The target is peptide methionine sulfoxide reductase MsrA from Micrococcales.

Target sequence: MASPEFDDARPVPDDRPASVTFVLAGGCFWCLDAVYRITRGVTSVVSGYTGGATDRPTYYEVCSGHTGHAEAVAVTFDPSVVPADVILDLFFTGHDPTTLNRQGYDVGTQYRSAMFWADDDQRELFAAAIERTQPLWDRPIVTTLEPLGTFWEAEPEHQDFYAAQPWNGYCQVIINPKLAKVRQRYSAWLTA

Starting minibinder sequence: MRDFDEEELKRRYREINALIARDPDAGLEMMQALVDELRERYGDRENFTPEKLFYELDKMMRQ

Predicted complex (target, then binder):
């Protein structure tokens, strides 16, 4: 049975906060990394690679589009501070889940929309999030529900990339509009 | 970028960044036009995407 405390938003028992980790892919991992680092109740964001066939992939290997890995984030959060459904609503707000194996102009299976479930409870939660989100989109959501295998942490320069390189043209033209949309719709859940 | 002029790519990147500061939508269009131009010239073997291109261009500018 997966960790039951992530589905129960009760106050933290004793002196330790509950924690839940979702592994989510929605295009370039710099984008979701940036979204979750400004989300209240998120305690860790790690950008990485998962869902493919190769071990210890590098950034350039994944960029080839031949490894089967998605660029993904492992987001760890305290459900007593931010509900799991808010984390999932932020996911669908932060990218276009209707474009098969691409996100905007980033084309390839590494940019697919995917949710990597660690147990049946997560799989059901992810499926429910897809179902409730679908009416907001004119096209079918193509987000895959995949079992979580090994999550390969990406190189250090990819962690917190937006904060490290805000001048990068990608951050300016791709990430900033996504952050603006998230801030407009979910300001109550964000730290900034 | 095999035959692509590195100094021309740096110049294009500077132009895109300057445009972004004034008009982000136009900057996005110019960025996509650069990606499309590179894909047309070099084919899909290089797997040009905005993410990879701008990661490489920023590194190139810092050298």
């Amino acid at each position: 049975m997966a960790s039951p405390e992530f589905d129960d938003a009760r106050p933290v028992p004793d002196d330790r906060p509950a924690s839940v980790t979702f592994v989510l892919a929605g295009g370039c991992f710099w984008c979701l990394d940036a979204v979750y680092r400004i989300t209240r109740g998120v305690t860790s964001v790690v950008s990485g690679y998962t869902g493919g066939a190769t071990d210890r992939p590098t950034y350039y290997e994944v960029c080839s589009g031949h490894t089967g890995h998605a660029e993904a984030v492992a987001v760890t959060f305290d459900p007593s501070v931010v509900p799991a459904d808010v984390i999932l609503d932020l996911f669908f707000t932060g990218h276009d889940p209707t474009t098969l194996n691409r996100q905007g102009y980033d084309v390839g299976t590494q940019y697919r929309s995917a949710m990597f479930w660690a147990d049946d409870d997560q799989r059901e939660l992810f499926a429910a999030a897809i179902e409730r989100t679908q009416p907001l989109w004119d096209r079918p959501i193509v987000t895959t529900l995949e079992p979580l295998g090994t999550f390969w942490e990406a190189e250090p320069e990819h962690q917190d990339f937006y904060a490290a390189q805000p001048w990068n043209g990608y951050c300016q033209v791709i990430i900033n509009p996504k952050l603006a949309k998230v801030r407009q719709r979910y300001s109550a859940w964000l730290t900034a | 970028m095999r035959d692509f002029d590195e100094e021309e790519l740096k110049r294009r990147y500077r132009e895109i960044n300057a445009l972004i500061a004034r008009d982000p939508d136009a900057g996005l269009e110019m960025m996509q036009a650069l990606v499309d131009e590179l894909r047309e010239r070099y084919g899909d073997r290089e797997n040009f995407t905005p993410e990879k291109l701008f990661y490489e261009l920023d590194k190139m500018m810092r050298q």

All structures and binding effects here are computed predictions that only experiments could confirm.

## Trial 1: Pro50 and Glu56

The starting design is the first template. Binder Pro50, resting against target Tyr105, Asp106 and Tyr170, becomes Lys; Glu56, hydrogen-bonded to target Tyr60, becomes Met. Prediction places the pair far below the template. No reliable bound structure emerges, so contacts cannot explain the loss.

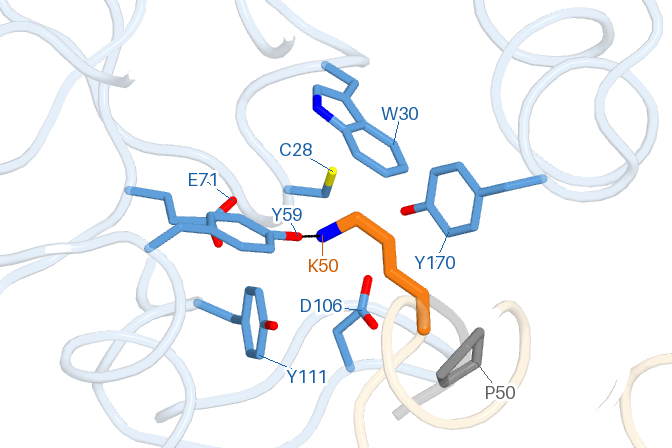
Pro50 to Lys, old side chain gray and new orange, with target residues including Asp106 and Tyr170 in blue. Here and below, any dashes link polar atoms that lie close in one sampled model; only those that persist from model to model count as bonds in the text.

## Trial 2: Thr49 and Arg62

The edits are Thr49 to Ile and Arg62 to Glu. The loop threonine touches target Asp106 and hydrogen-bonds to Tyr111; the arginine contacts target Trp167. The computed verdict is inconsequential, and the template stays. Ile49 keeps only packing against target Tyr111, but a new bond from binder Asp58 to target Asn168 may compensate.

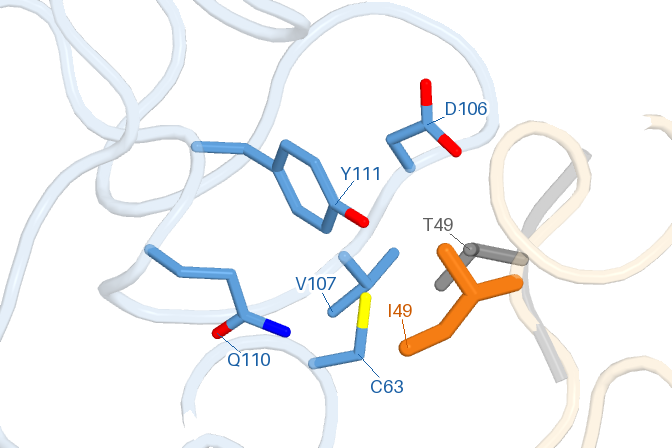
Thr49 to Ile, with target Asp106 and Tyr111.

## Trial 3: Ile20 and Glu56

Binder Ile20, grazing target Gln172, becomes Tyr; Glu56, bonded to target Tyr60, becomes Ile. Predicted association is essentially unaltered, so neither is kept. Tyr20 hydrogen-bonds to the target's Gln172 backbone, while Ile56 merely touches target Tyr60. Gain and loss may cancel.

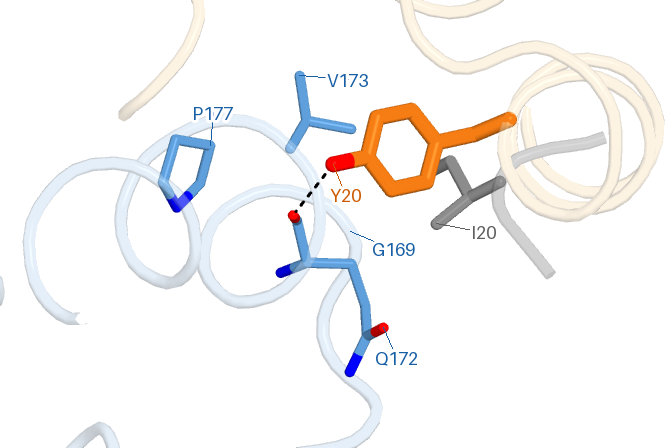
Ile20 to Tyr, with target Gln172 and Val173.

## Trial 4: Met31 and Arg62

Binder Met31 and Arg62, touching target Val173 and Trp167 respectively, both become Lys. With these edits, engagement is expected to be impaired. Lys31 bonds to the target's Trp167 backbone, but Lys62 leaves that tryptophan. Placing a charge beside the nonpolar valine may be costly.

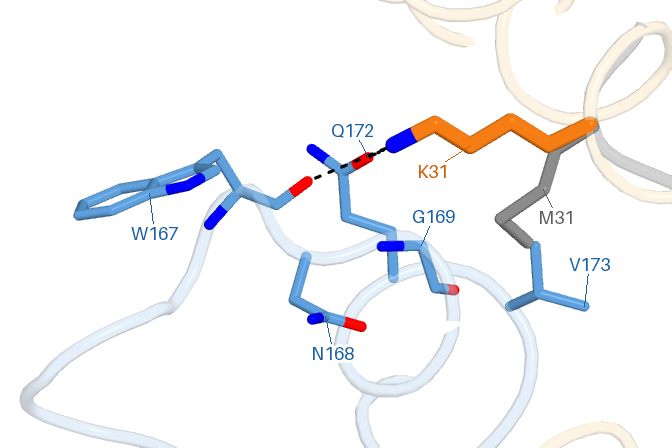
Met31 to Lys, the old binder overlaid on the new pose, with target Trp167 and Val173.

## Trial 5: Thr49 and Glu56

Thr49 to Glu and Glu56 to Tyr replace hydrogen-bond partners of target Tyr111 and Tyr60. The variant is predicted to be a greatly impaired binder. It has no dependable pose, so repulsion between Glu49 and target Asp106 is only a guess.

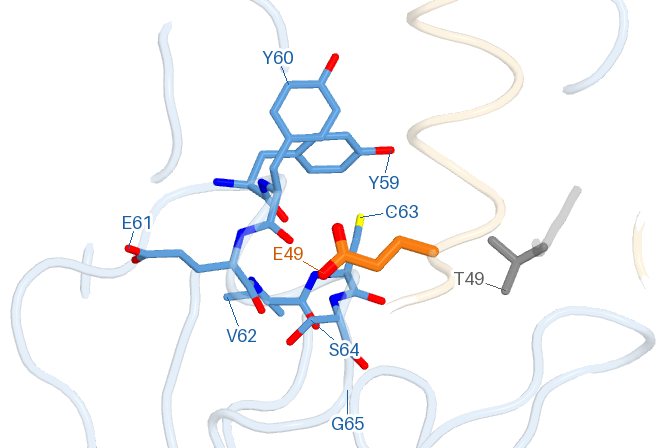
Thr49 to Glu, overlaid on the earlier design's pose, with target Tyr60, Cys63 and Ser64.

## Trial 6: Glu51 and Asp58

Helix 3 takes Glu51 to Gln and Asp58 to Ser. The glutamate sits among target Cys28, Trp30, Tyr59, Tyr111 and Tyr170, close to Glu71; the aspartate bonds to target Trp167. This binder is a stronger predicted hit and becomes the template.

Gln51 keeps hydrogen bonds to target Tyr59 and Tyr111 and adds one to Glu71, while Ser58 makes little contact. A neutral amide probably turns repulsion between two acids into attraction, although neither edit is tested alone.

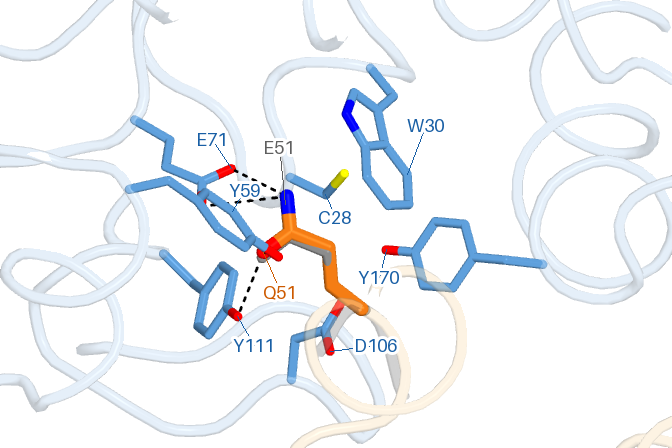
Glu51 to Gln, with target Tyr59, Glu71 and Tyr111.

## Trial 7: Lys52 and Phe54

Binder Lys52, against target Tyr60 and Cys63, becomes Phe; Phe54, against target Asn168, Gly169 and Tyr170, becomes Leu. Modelling places the pair below the template. Phe52 keeps the same partners, but Leu54 loses target Asn168, suggesting that the smaller side chain covers this surface less well.

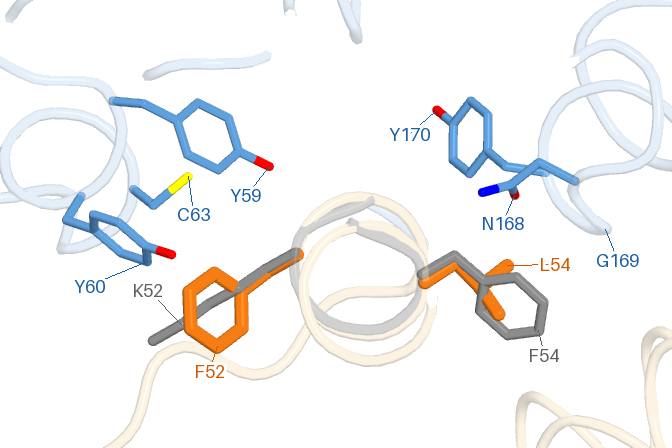
Lys52 to Phe and Phe54 to Leu, with target Tyr60, Cys63, Asn168 and Tyr170.

## Trial 8: Ile20 and Phe54

Phe54 to Leu returns with Ile20 to Met; the template's isoleucine contacts target Gly169, Gln172 and Val173. The predicted verdict is strongly detrimental. Met20 retains only target Val173, and Leu54 only target Tyr170. Thinning the packing on one patch from two positions plausibly compounds the damage.

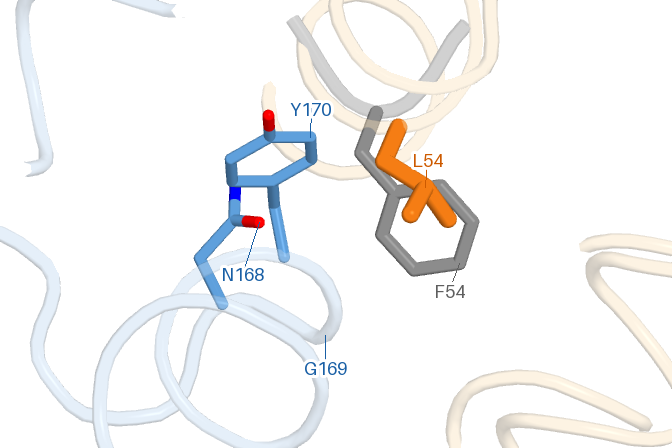
Phe54 to Leu, with target Asn168, Gly169 and Tyr170.

## Trial 9: Leu28 and Gln51

Binder Leu28, touching target Tyr105 and Val173, becomes Pro; Gln51, bonded to target Tyr59, Glu71 and Tyr111, becomes Phe. Relative to the template, modelled association weakens. Phe51 fills the pocket without those hydrogen bonds, and proline may also strain helix 2.

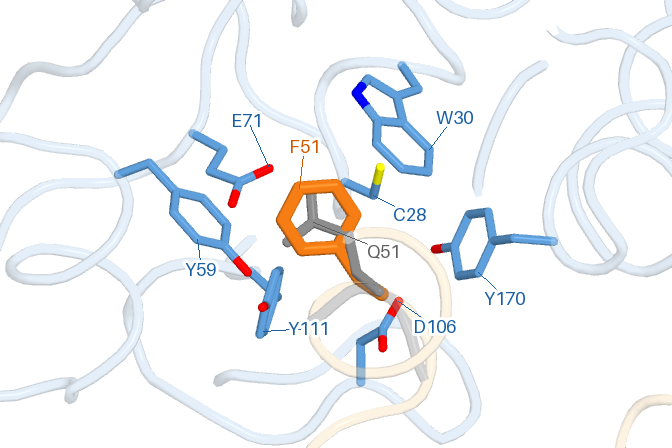
Gln51 to Phe, with target Trp30, Tyr59 and Glu71.

## Trial 10: Gln32 and Tyr55

The edits are Gln32 to Arg and Tyr55 to Phe. The glutamine touches target Tyr105; the tyrosine lies against target Trp30, Tyr59 and His158 and bonds to Glu157. With both edits, engagement is expected to be enhanced, and this becomes the template.

Phe55 gives up the bond but adds target Tyr60 and Phe161. Binder Val35 and Asp36 join Arg32 at target Tyr105. The aromatic surroundings may prefer a ring without a hydroxyl, though either edit could be responsible.

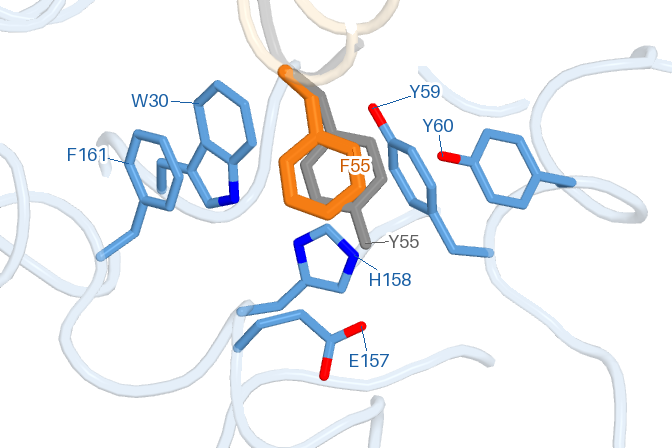
Tyr55 to Phe, with target Trp30, Tyr60, Glu157 and Phe161.

## Trial 11: Ile20 and Arg39

Binder Ile20, against target Gly169, Gln172 and Val173, becomes Gln; Arg39, bonded to the target's Tyr105 backbone, becomes Lys. The prediction is an impaired binder. Gln20 trades its packing for a bond to target Gln172, and Lys39 touches the tyrosine without bonding. Either loss could matter.

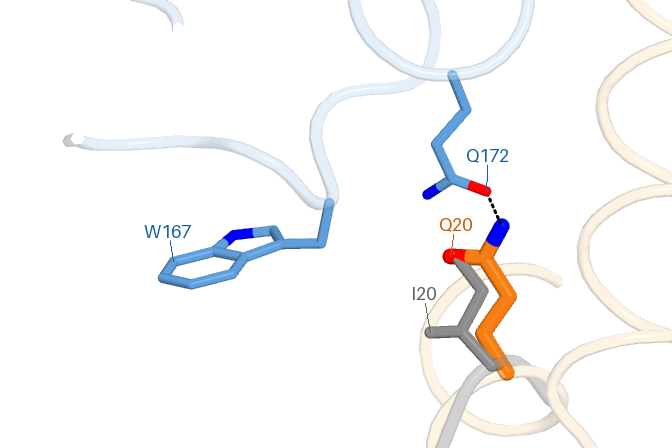
Ile20 to Gln, the old binder overlaid on the new pose, with target Trp167 and Gln172.

## Trial 12: Arg32, Asp44 and Asn47

The edits are Arg32 to Glu, Asp44 to Ser and Asn47 to Thr. The arginine touches target Tyr105, the aspartate has no lasting partner, and the asparagine bonds to the target backbone at Cys63 and Val107. This binder is a stronger computed hit, and all three edits enter the template.

Glu32 stays on target Tyr105, and Ser44 remains unengaged. Thr47 keeps the bond to target Cys63 and touches Ser64. These modest changes do not clearly explain the gain.

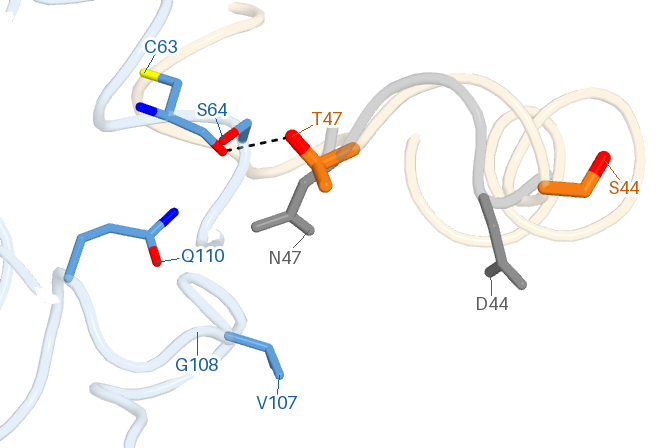
Asn47 to Thr and Asp44 to Ser, with target Cys63, Ser64 and Val107.

## Trial 13: Pro24, Glu32 and Glu56

Pro24 to Lys, Glu32 to Arg and Glu56 to Asp replace residues that respectively graze target Val173, touch Tyr105 and touch Tyr60. Prediction places the variant far below the template. Asp56 bonds to target Tyr60, while Arg32 moves to target Val173, which binder Ile20 and Leu28 abandon. That lost nonpolar packing may be the cost.

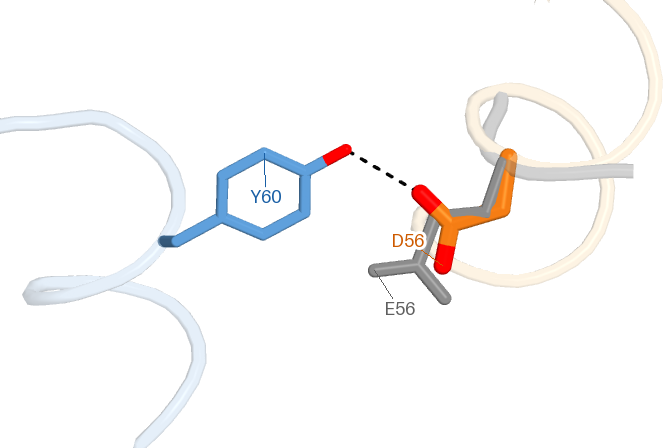
Glu56 to Asp, with target Tyr60.

## Trial 14: Gln51 and Arg62

Binder Gln51, bonded to target Tyr59, Glu71 and Tyr111, becomes Leu; Arg62, now just brushing target Gln165, becomes Gly. The modelled verdict is strongly detrimental. Leu51 occupies the pocket without those bonds, and binder Thr49 loses its own to target Tyr111. The pocket's polar groups are probably left unsatisfied.

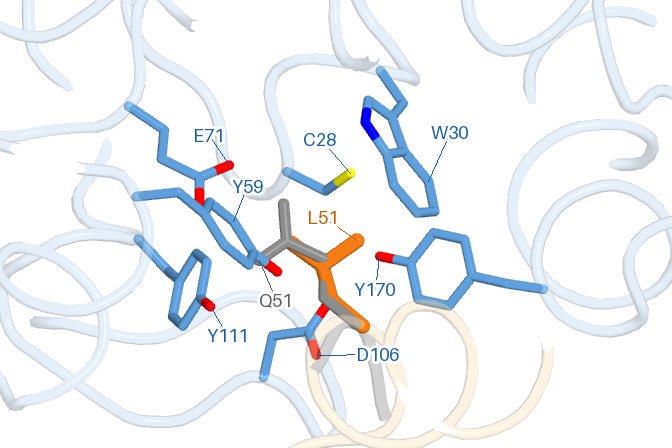
Gln51 to Leu, with target Tyr59, Glu71 and Tyr111.

## Trial 15: Glu32, Val35 and Glu56

Glu32 to Arg and Val35 to Leu alter neighbours of target Tyr105, and Glu56 to Asp a neighbour of target Tyr60. Relative to the template, predicted association weakens. Leu35 has no stable contact, and Arg32 again replaces binder Ile20 and Leu28 at target Val173. Asp56's bond to target Tyr60 apparently cannot compensate.

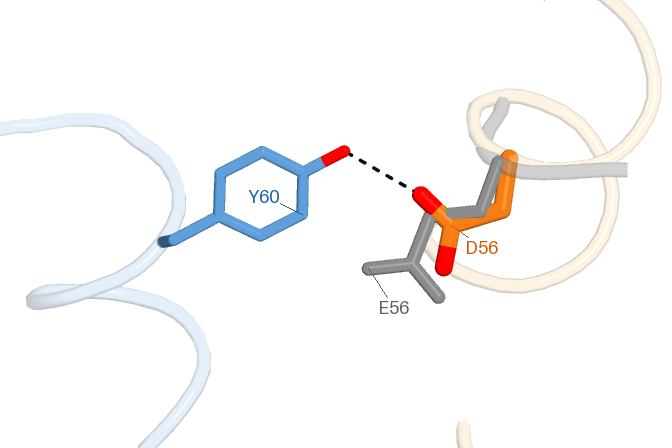
Glu56 to Asp, with target Tyr60.

## Trial 16: Glu32 and Thr49

Binder Glu32, on target Tyr105, becomes Arg; Thr49, against target Asp106 and Tyr111, becomes Ser. With these edits, engagement is expected to be severely impaired. Ser49 still bonds to target Tyr111 but loses Asp106, perhaps for lack of a methyl group. The rearrangement around target Val173 recurs.

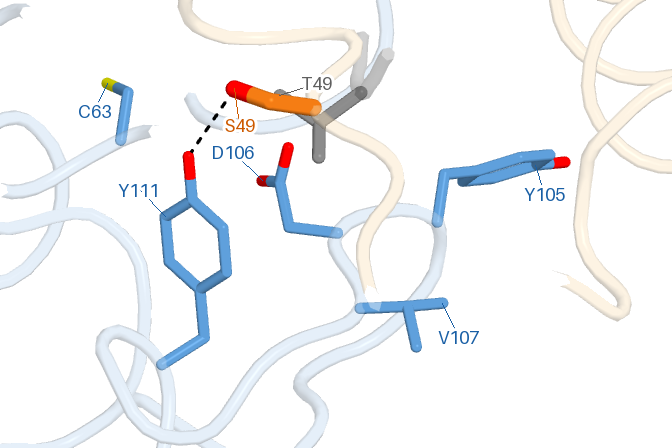
Thr49 to Ser, with target Asp106 and Tyr111.

## Trial 17: Pro24 and Glu32

Pro24 to Lys and Glu32 to Arg replace residues that respectively brush target Val173 and rest on Tyr105. The computed result is a greatly impaired binder. Lys24 hardly reaches the target, and Arg32 again takes over target Val173. This recurring shift implicates arginine in this template, although it never comes alone and sits on target Tyr105 in trial 10.

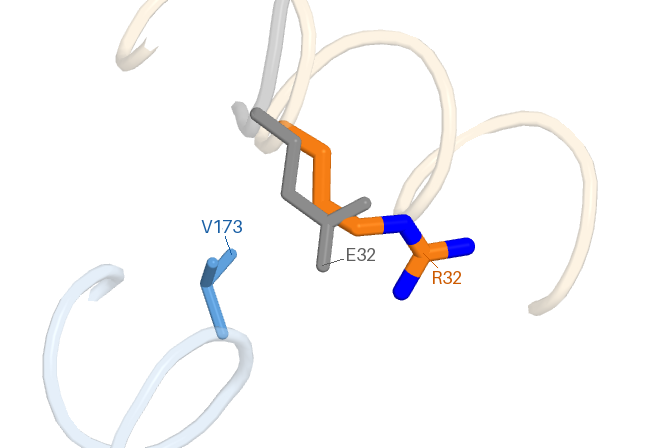
Glu32 to Arg, the old binder overlaid on the new pose, with target Val173.

## Trial 18: Pro24, Arg39 and Gln51

The edits are Pro24 to Leu, Arg39 to Val and Gln51 to Ile. The proline grazes target Val173, the arginine bonds to the target's Tyr105 backbone, and the glutamine bonds within the pocket. This binder is a far weaker predicted hit than the template. No trustworthy pose results, though the nonpolar replacements could not make those side-chain bonds.

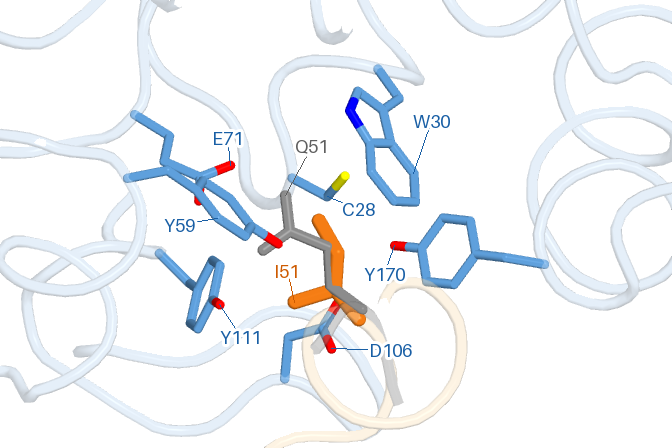
Gln51 to Ile, with target Tyr59, Glu71 and Tyr111.

## What the target wants

The best design is the template from trial 12, predicted to bind far better than the start, with a confidently modelled interface. It carries Gln32 to Glu, Asp44 to Ser, Asn47 to Thr, Glu51 to Gln, Tyr55 to Phe and Asp58 to Ser.

Final sequence: MRDFDEEELKRRYREINALIARDPDAGLEMMEALVDELRERYGSRETFTPQKLFFELSKMMRQ

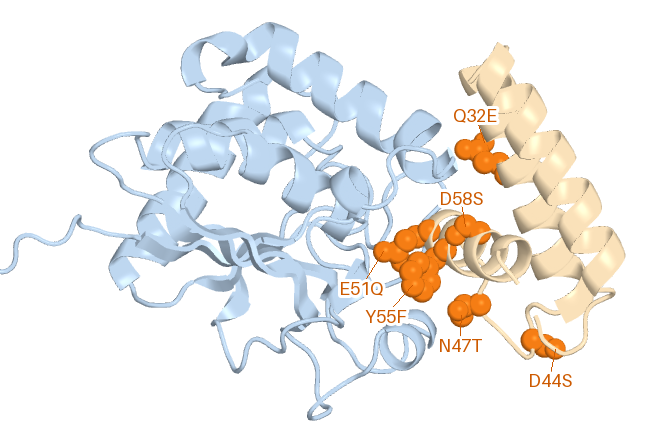
The final complex, target pale blue and binder pale orange, with side chains changed from the start as orange spheres.

The predictions favor a neutral hydrogen-bonding amide at binder position 51, facing target Tyr59, Glu71 and Tyr111. Beside it, they favor Pro50 and phenyl rings at 54 and 55, packed against the target's aromatic residues. In the binder's loop, threonines at 47 and 49 combine hydrogen bonding with packing. Aliphatic Ile20 and Leu28 cover target Val173, while binder Glu32, Val35, Asp36 and Arg39 engage target Tyr105.

Because edits always come in groups, each preference is an inference. The predictions argue against an acidic or nonpolar side chain at binder position 51, a smaller one at 49 or 54, lysine at 31 or 50, and arginine at 32 in the final template.